Mutating a nanobody against a DUF465 protein

The target is a DUF465 domain-containing protein from Sphingomonadales: MKARIYKLNEYLQRVEERLSLEQQRKRPDGFALLHLRMLRLRIRNALTRAMARLSTPAVAAPQMQAG

The binder is a nanobody, numbered sequentially along its chain, and it starts as: QVQLVESGGGLVQAGGSLRLSCAASGFTFSIFSMAWYRQAPGKEREWVAAIIISGGIIRYADSVKGRFTISRDNAKNTVYLQMNSLKPEDTAVYYCNVHTFDEDRGPGEYWGQGTQVTVSA

A model of the two together, with the target as the first chain:
Amino acid sequence: MKARIYKLNEYLQRVEERLSLEQQRKRPDGFALLHLRMLRLRIRNALTRAMARLSTPAVAAPQMQAG
Amino acid sequence: QVQLVESGGGLVQAGGSLRLSCAASGFTFSIFSMAWYRQAPGKEREWVAAIIISGGIIRYADSVKGRFTISRDNAKNTVYLQMNSLKPEDTAVYYCNVHTFDEDRGPGEYWGQGTQVTVSA
Repeated sequence: MKARIYKLNEYLQRVEERLSLEQQRKRPDGFALLHLRMLRLRIRNALTRAMARLSTPAVAAPQMQAG
Repeated sequence: QVQLVESGGGLVQAGGSLRLSCAASGFTFSIFSMAWYRQAPGKEREWVAAIIISGGIIRYADSVKGRFTISRDNAKNTVYLQMNSLKPEDTAVYYCNVHTFDEDRGPGEYWGQGTQVTVSA
């Protein structure tokens, strides 16, 4: 769980850096921007769900749930 | 590992046709949008066409609408670009592109090596 949150934050940072680089180009690629913005939203939503599980200690642990 | 390999380029006279193929491997082909881009000498790479998995939506750049058709064959892991009524300004290297995501590798942006299309007047 915490390891997944760290990984998702790393992925989000990679997407945000790529968005920033594309937005700085002389002629940004609108199709690439659309895909990267959709991916950013997907990762943000996954983070929100993962963070919510930390504050409600359900029975999720078992699979793993240590991790 | 993700690979995209374009083929089908060549020399053709204006008004002619070519069909490009992009063979894909190393990812779950059927769940990601695929796109074609092109780059003419001395110009920046530009988007040409996309086939978007969500809703089966197909989009084209204005400069190619009515002349080019994108399609995919999920059984062959291949995306195609049928190019009709070719003009000299269509001369470029054509690239296939995919943006992927999975929790093991994270976000990925992949390009083929390209295939040259040359349209003579």

The site is mostly helical. The target offers aromatic and hydrophobic side chains at Tyr11, Phe31, Leu34, Met38, Leu39 and Ile43, along with His35, several arginines and a loop bearing Asp29. The structures here are models, so every effect on binding is a prediction. Each round mutates the parent, the best design so far.

Round 1 makes Ser33Thr in CDR1, with His99Trp and Pro107Asp in CDR3. The variant is predicted to bind far worse than the parent. Ser33 and His99 had packed on target His35, and Pro107 on target Tyr11, Arg14 and Val15. The variant has no reliable pose, so crowding by tryptophan is only a guess.

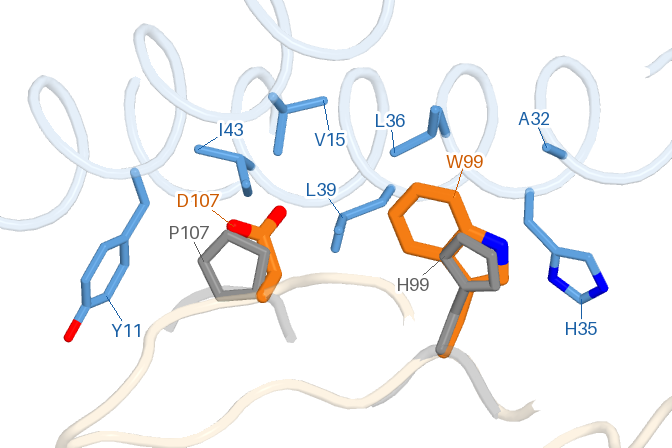
Pro107Asp and His99Trp on the parent's pose near target Tyr11 and His35, with old side chains gray, new ones orange and target residues blue. Throughout, dashed lines are the polar contacts of just the one model drawn; a bond that most other predictions lack is treated as absent in the text.

Round 2 tries Glu103Leu, Arg105Val and Glu109Gln in CDR3. With these in place, predicted binding falls sharply, and the model cannot settle on a pose. The glutamates had formed salt bridges with target Arg4 and Arg18, respectively, which neutral replacements cannot do.

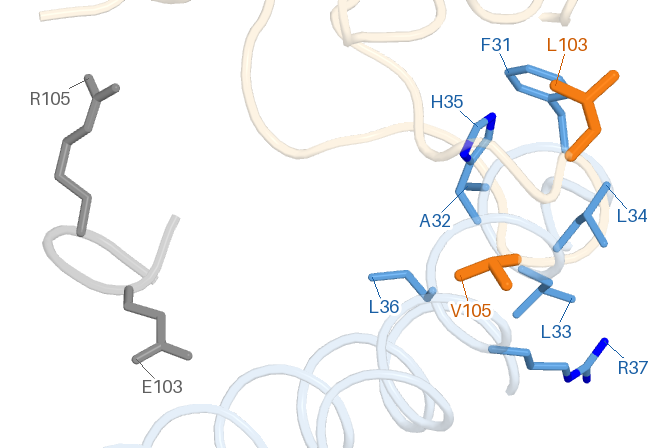
Glu103Leu and Arg105Val on the parent's pose, with target Phe31 through Arg37.

Round 3 evaluates Ala50Glu in CDR2 and Phe101Tyr in CDR3, which greatly hurt predicted binding. Ala50 had rested on target Phe31, and Phe101 on target Tyr11, Leu39 and Ile43. Both mutations bring polar groups to greasy surfaces, a possible reason why no dependable complex emerges.

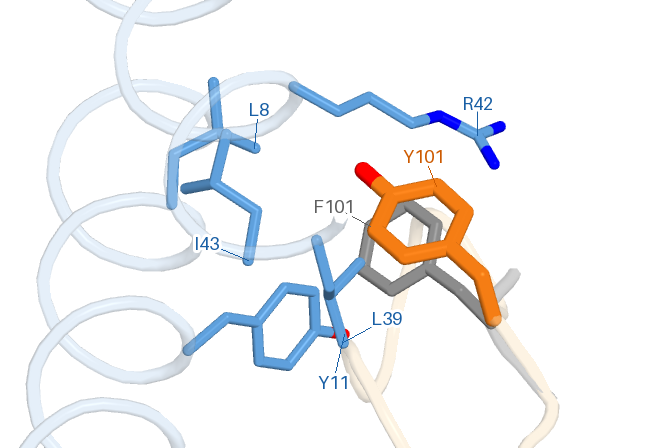
Phe101Tyr on the parent's pose, near target Tyr11, Leu39 and Ile43.

Round 4 combines Met34Ser in CDR1, Ile57Ser in CDR2 and Pro107Asp. This variant looks like a better binder in the model and becomes the parent. Neither position 34 nor 57 touches the target steadily, before or after. Asp107 trades proline's contacts for a salt bridge to target Arg18, which Glu109 gives up. Binder Phe32 gains packing on target His35, Met38 and Leu39, while Glu103 and Arg105 lose backbone hydrogen bonds. No single mutation can be credited, but Asp107 is evidently tolerable in different company from round 1.

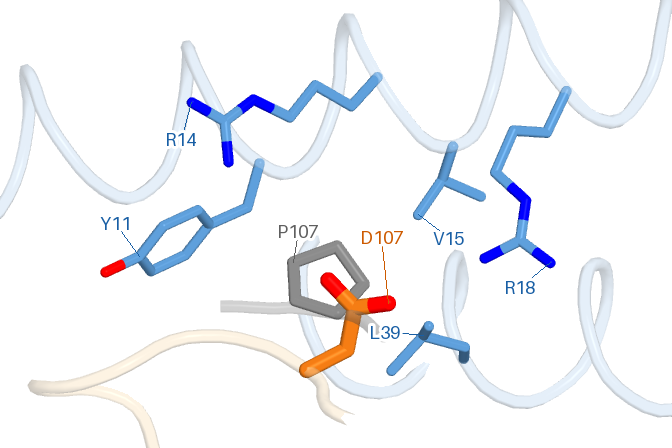
Pro107Asp with target Tyr11, Arg14 and Arg18.

Round 5 makes Asp104Gly and Arg105Gln in CDR3. With this pair, predicted binding rises, and both are carried forward. Position 104 keeps its backbone hydrogen bond to target Tyr11, and position 105 still only grazes that ring. Binder Trp47 and His99 gain packing on target Gly30 and Phe31, respectively. The loop may settle differently, but the mutated residues' own contacts do not explain the gain.

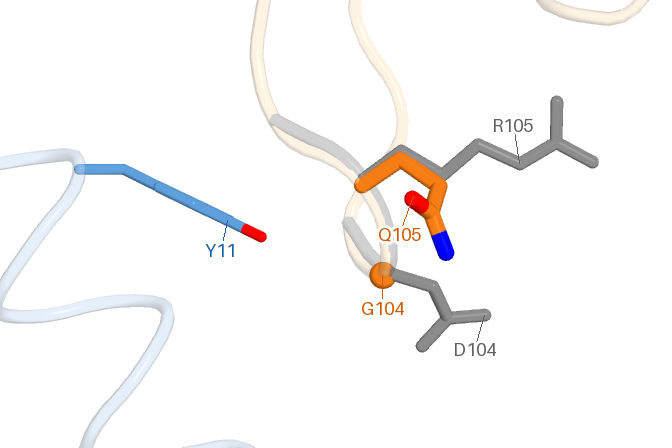
Asp104Gly and Arg105Gln beside target Tyr11.

Round 6 tests Ser34Tyr and Ala50Tyr, which are predicted to hurt binding badly. Ser34 had brushed target Phe31, and Ala50 had packed against it. The model finds no convincing pose, perhaps because the added rings do not fit.

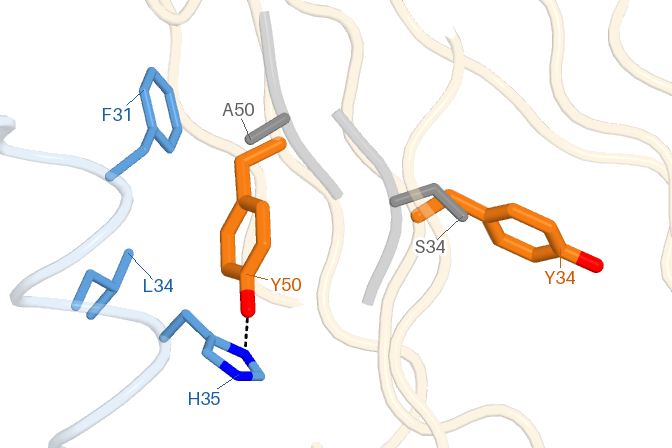
Ala50Tyr and Ser34Tyr near target Phe31, Leu34 and His35.

Round 7 pairs Ser33Gly with Glu103Leu. The variant is expected to bind much worse, and its placement is uncertain. Ser33 had touched target Phe31 and hydrogen-bonded to target His35. Glu103 had bridged to target Arg4 and Arg49 while packing on target Leu8 and Ala46. Glycine lacks the hydroxyl and leucine the charge, and either loss could matter.

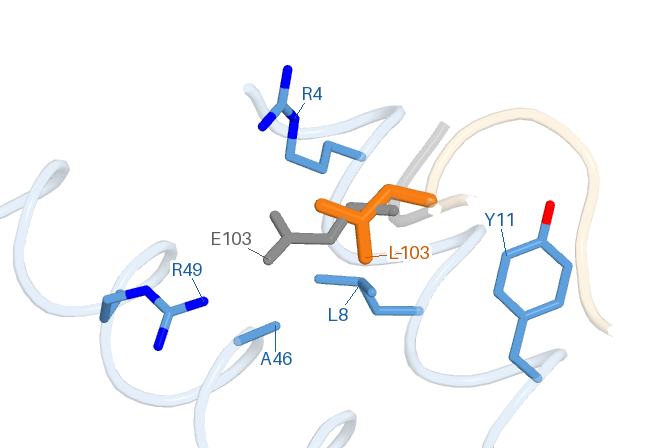
Glu103Leu among target Arg4, Leu8 and Arg49.

Round 8 introduces Phe32Val in CDR1 and Ile52Thr in CDR2. With them, computed binding falls steeply. Val32 keeps target Met38 and Leu39 but no longer reaches His35 or Arg42. Thr52 keeps target Met38 but loses Leu34 and His35. Binder Ile31 gains a backbone hydrogen bond to target Arg42, yet framework Tyr37 releases target Asp29. The smaller side chains seem to cover too little of the helix.

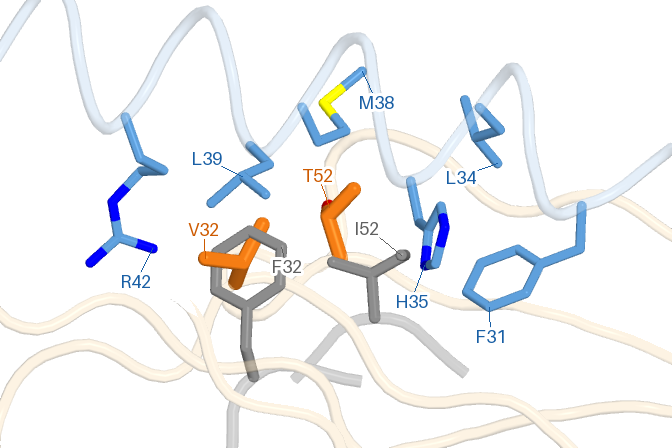
Phe32Val and Ile52Thr against target Leu34, His35, Met38 and Arg42.

Round 9 evaluates Ala50Ser and Ser54Arg in CDR2, which greatly weaken predicted binding and leave the pose unresolved. Ala50 had packed on target Phe31, while Ser54 had skimmed target Met38. A hydroxyl may suit the ring poorly, or the new positive charge may be unwelcome on this arginine-rich target.

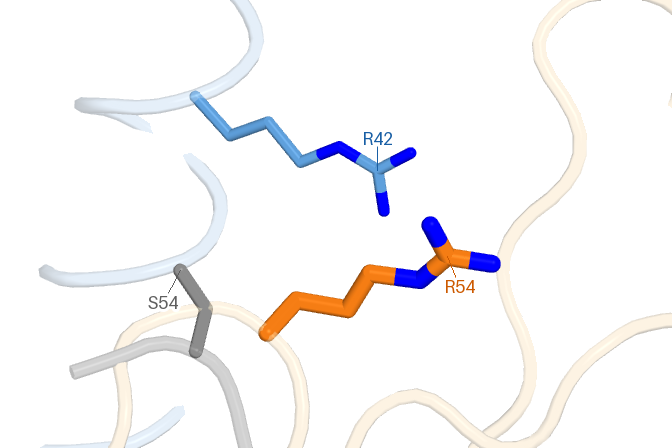
Ser54Arg with target Arg42.

Round 10 makes Ser34Val, plus Asn97Asp and His99Leu in CDR3. The variant looks far worse in the model, with no trustworthy pose. Ser34 and Asn97 had lain at the edge of target Phe31. His99 had packed on that ring and on target His35, also giving His35 a hydrogen bond that leucine's side chain cannot supply.

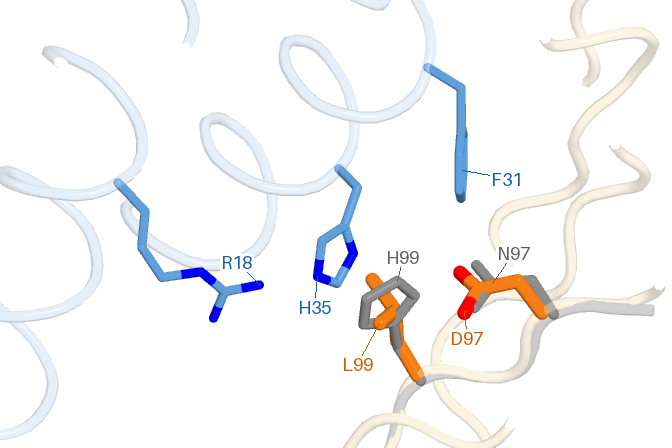
His99Leu and Asn97Asp on the parent's pose, near target Phe31 and His35.

Round 11 tries Ala35Leu in CDR1 with Phe101Leu. With both present, predicted binding drops heavily, and no firm pose remains. Ala35 had packed on target Phe31, where leucine may be too large. Phe101 had spanned target Tyr11, Leu39, Arg42 and Ile43, a patch that may call for a broad ring.

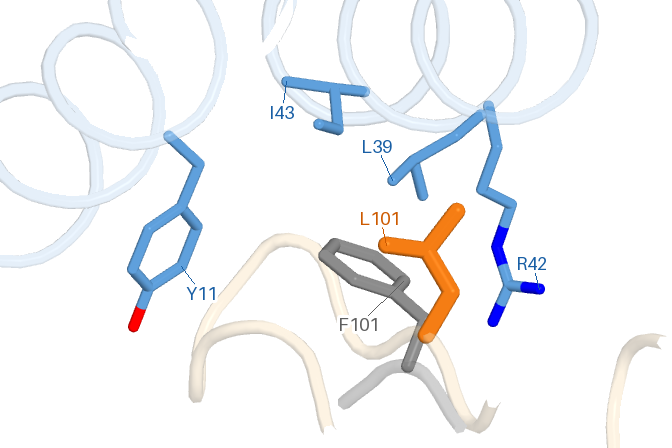
Phe101Leu on the parent's pose, among target Tyr11, Leu39, Arg42 and Ile43.

Round 12 tests Phe32Leu and Glu103Asp, which hurt computed binding severely. Leu32 retains target His35 and Arg42 but loses Met38 and Leu39. Asp103 gives up glutamate's salt bridges and packing, making only a backbone hydrogen bond to target Tyr11. Since the charge is unchanged, reach appears to matter too.

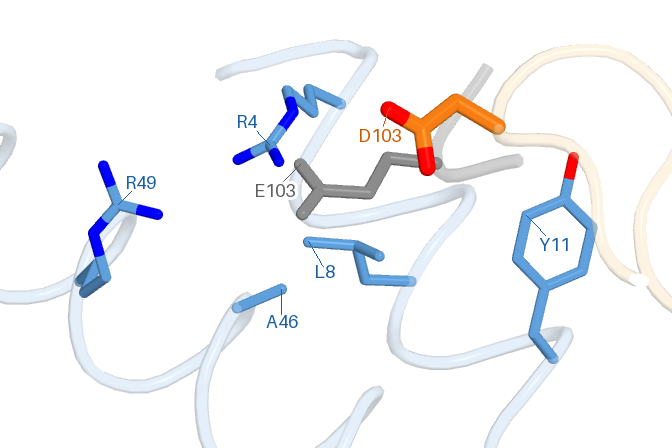
Glu103Asp with target Arg4, Tyr11 and Arg49.

Round 13 combines Arg59Tyr in CDR2 with Glu103Gly. The variant is predicted to be a much poorer binder and cannot be placed reliably. Arg59 had packed on target Leu34, and glycine removes the side chain that reached target Arg4 and Arg49.

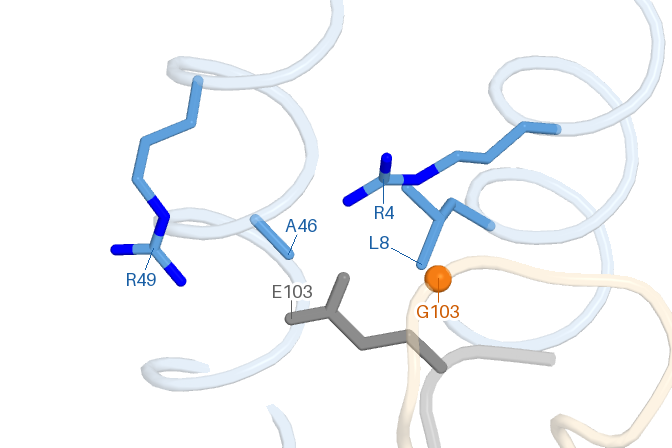
Glu103Gly near target Arg4, Leu8 and Arg49.

Round 14 makes Asp102Thr, Glu103Arg and Asp107Val in CDR3. With these, modelled binding plunges, and the pose is undefined. Asp102 had scarcely met target Tyr11, but Glu103 had paired with target Arg4 and Arg49, and Asp107 with target Arg14 and Arg18. Removing these acids and adding a base plausibly turns attraction into repulsion.

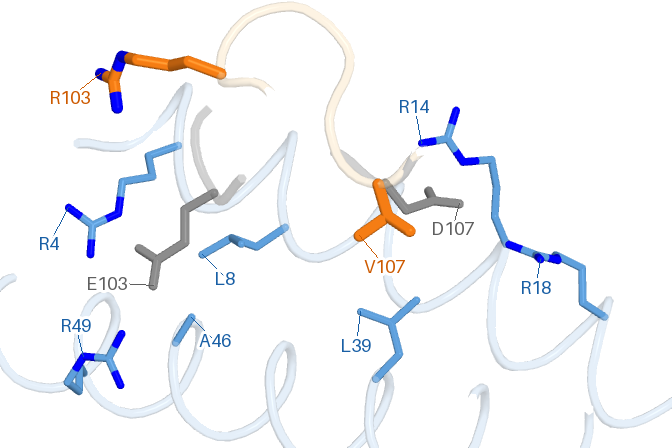
Glu103Arg and Asp107Val on the parent's pose, with target Arg4, Arg14, Arg18 and Arg49.

Round 15 evaluates Ala35Tyr, His99Tyr and Gln105Met, which greatly reduce predicted binding. Ala35 and His99 had both packed on target Phe31, while Gln105 had hardly touched the target. No credible pose results, possibly because the tyrosines crowd Phe31.

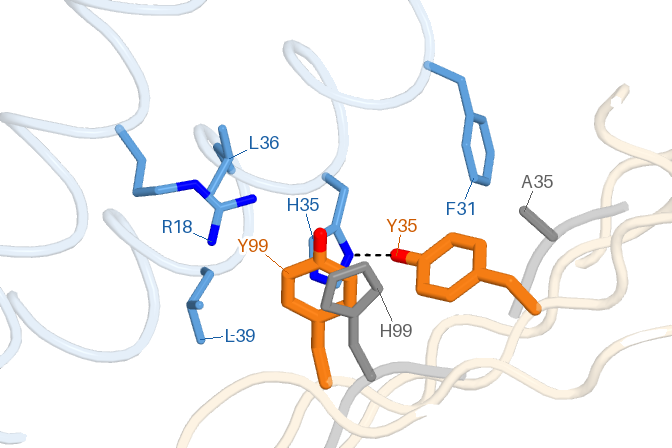
His99Tyr and Ala35Tyr near target Phe31 and His35.

Round 16 introduces Ser34Gly and Ala35Gly. The variant looks like a better binder in the model, and both mutations are kept. Position 34 still grazes target Phe31, and position 35 now does no more than that, but binder Asn97 gains packing on the ring. Ser33 loses its contact with the ring, His99 its hydrogen bond to target His35, and Glu103 its bridge to target Arg49. Extra room may let Phe31 seat better, consistent with the poor results for variants with bulky residues here.

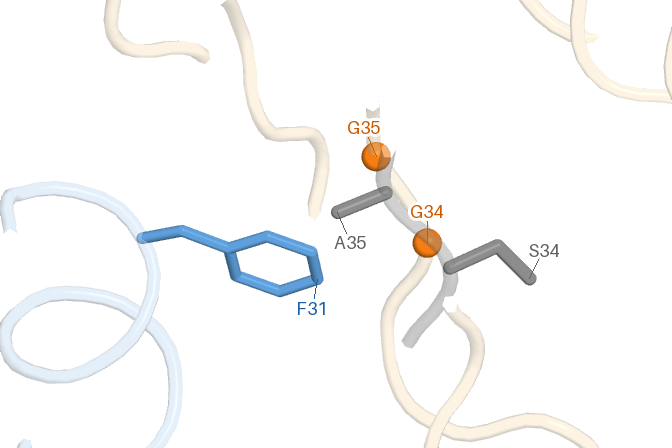
Ala35Gly and Ser34Gly beside target Phe31.

This last variant is the best overall, with a confidently modelled interface and far better predicted binding than the start. It carries Met34Gly, Ala35Gly, Ile57Ser, Asp104Gly, Arg105Gln and Pro107Asp: QVQLVESGGGLVQAGGSLRLSCAASGFTFSIFSGGWYRQAPGKEREWVAAIIISGGSIRYADSVKGRFTISRDNAKNTVYLQMNSLKPEDTAVYYCNVHTFDEGQGDGEYWGQGTQVTVSA

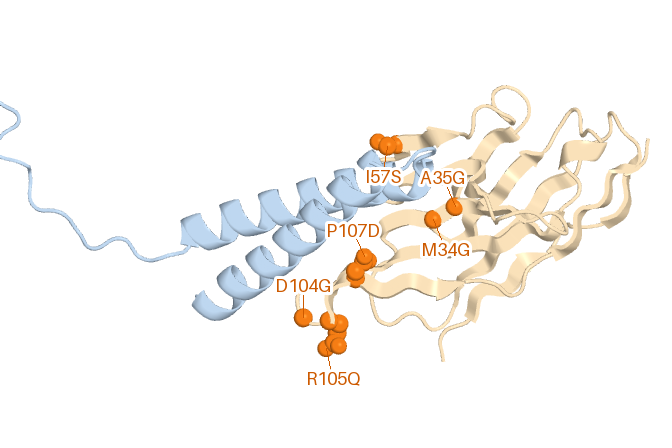
The final complex, with the target pale blue, the binder pale orange and side chains that differ from the start as orange spheres.

The predictions favor a roomy pocket for target Phe31, with glycine at binder positions 34 and 35, alanine at 50, and Tyr37, Trp47, Asn97 and His99 lining it. They favor phenylalanine at binder positions 32 and 101 and isoleucine at 52 to cover the target helix from Leu34 to Ile43. Binder Ser33 and Tyr37 supply hydrogen bonds to target His35 and Asp29, while Glu103 and Asp107 supply acids for target Arg4 and Arg18.

The models disfavor bulk or charge in the Phe31 pocket, smaller side chains over the helix, and shortening, neutralizing or reversing the acid at binder position 103. Because every round changes several residues, these preferences are inferences from combinations.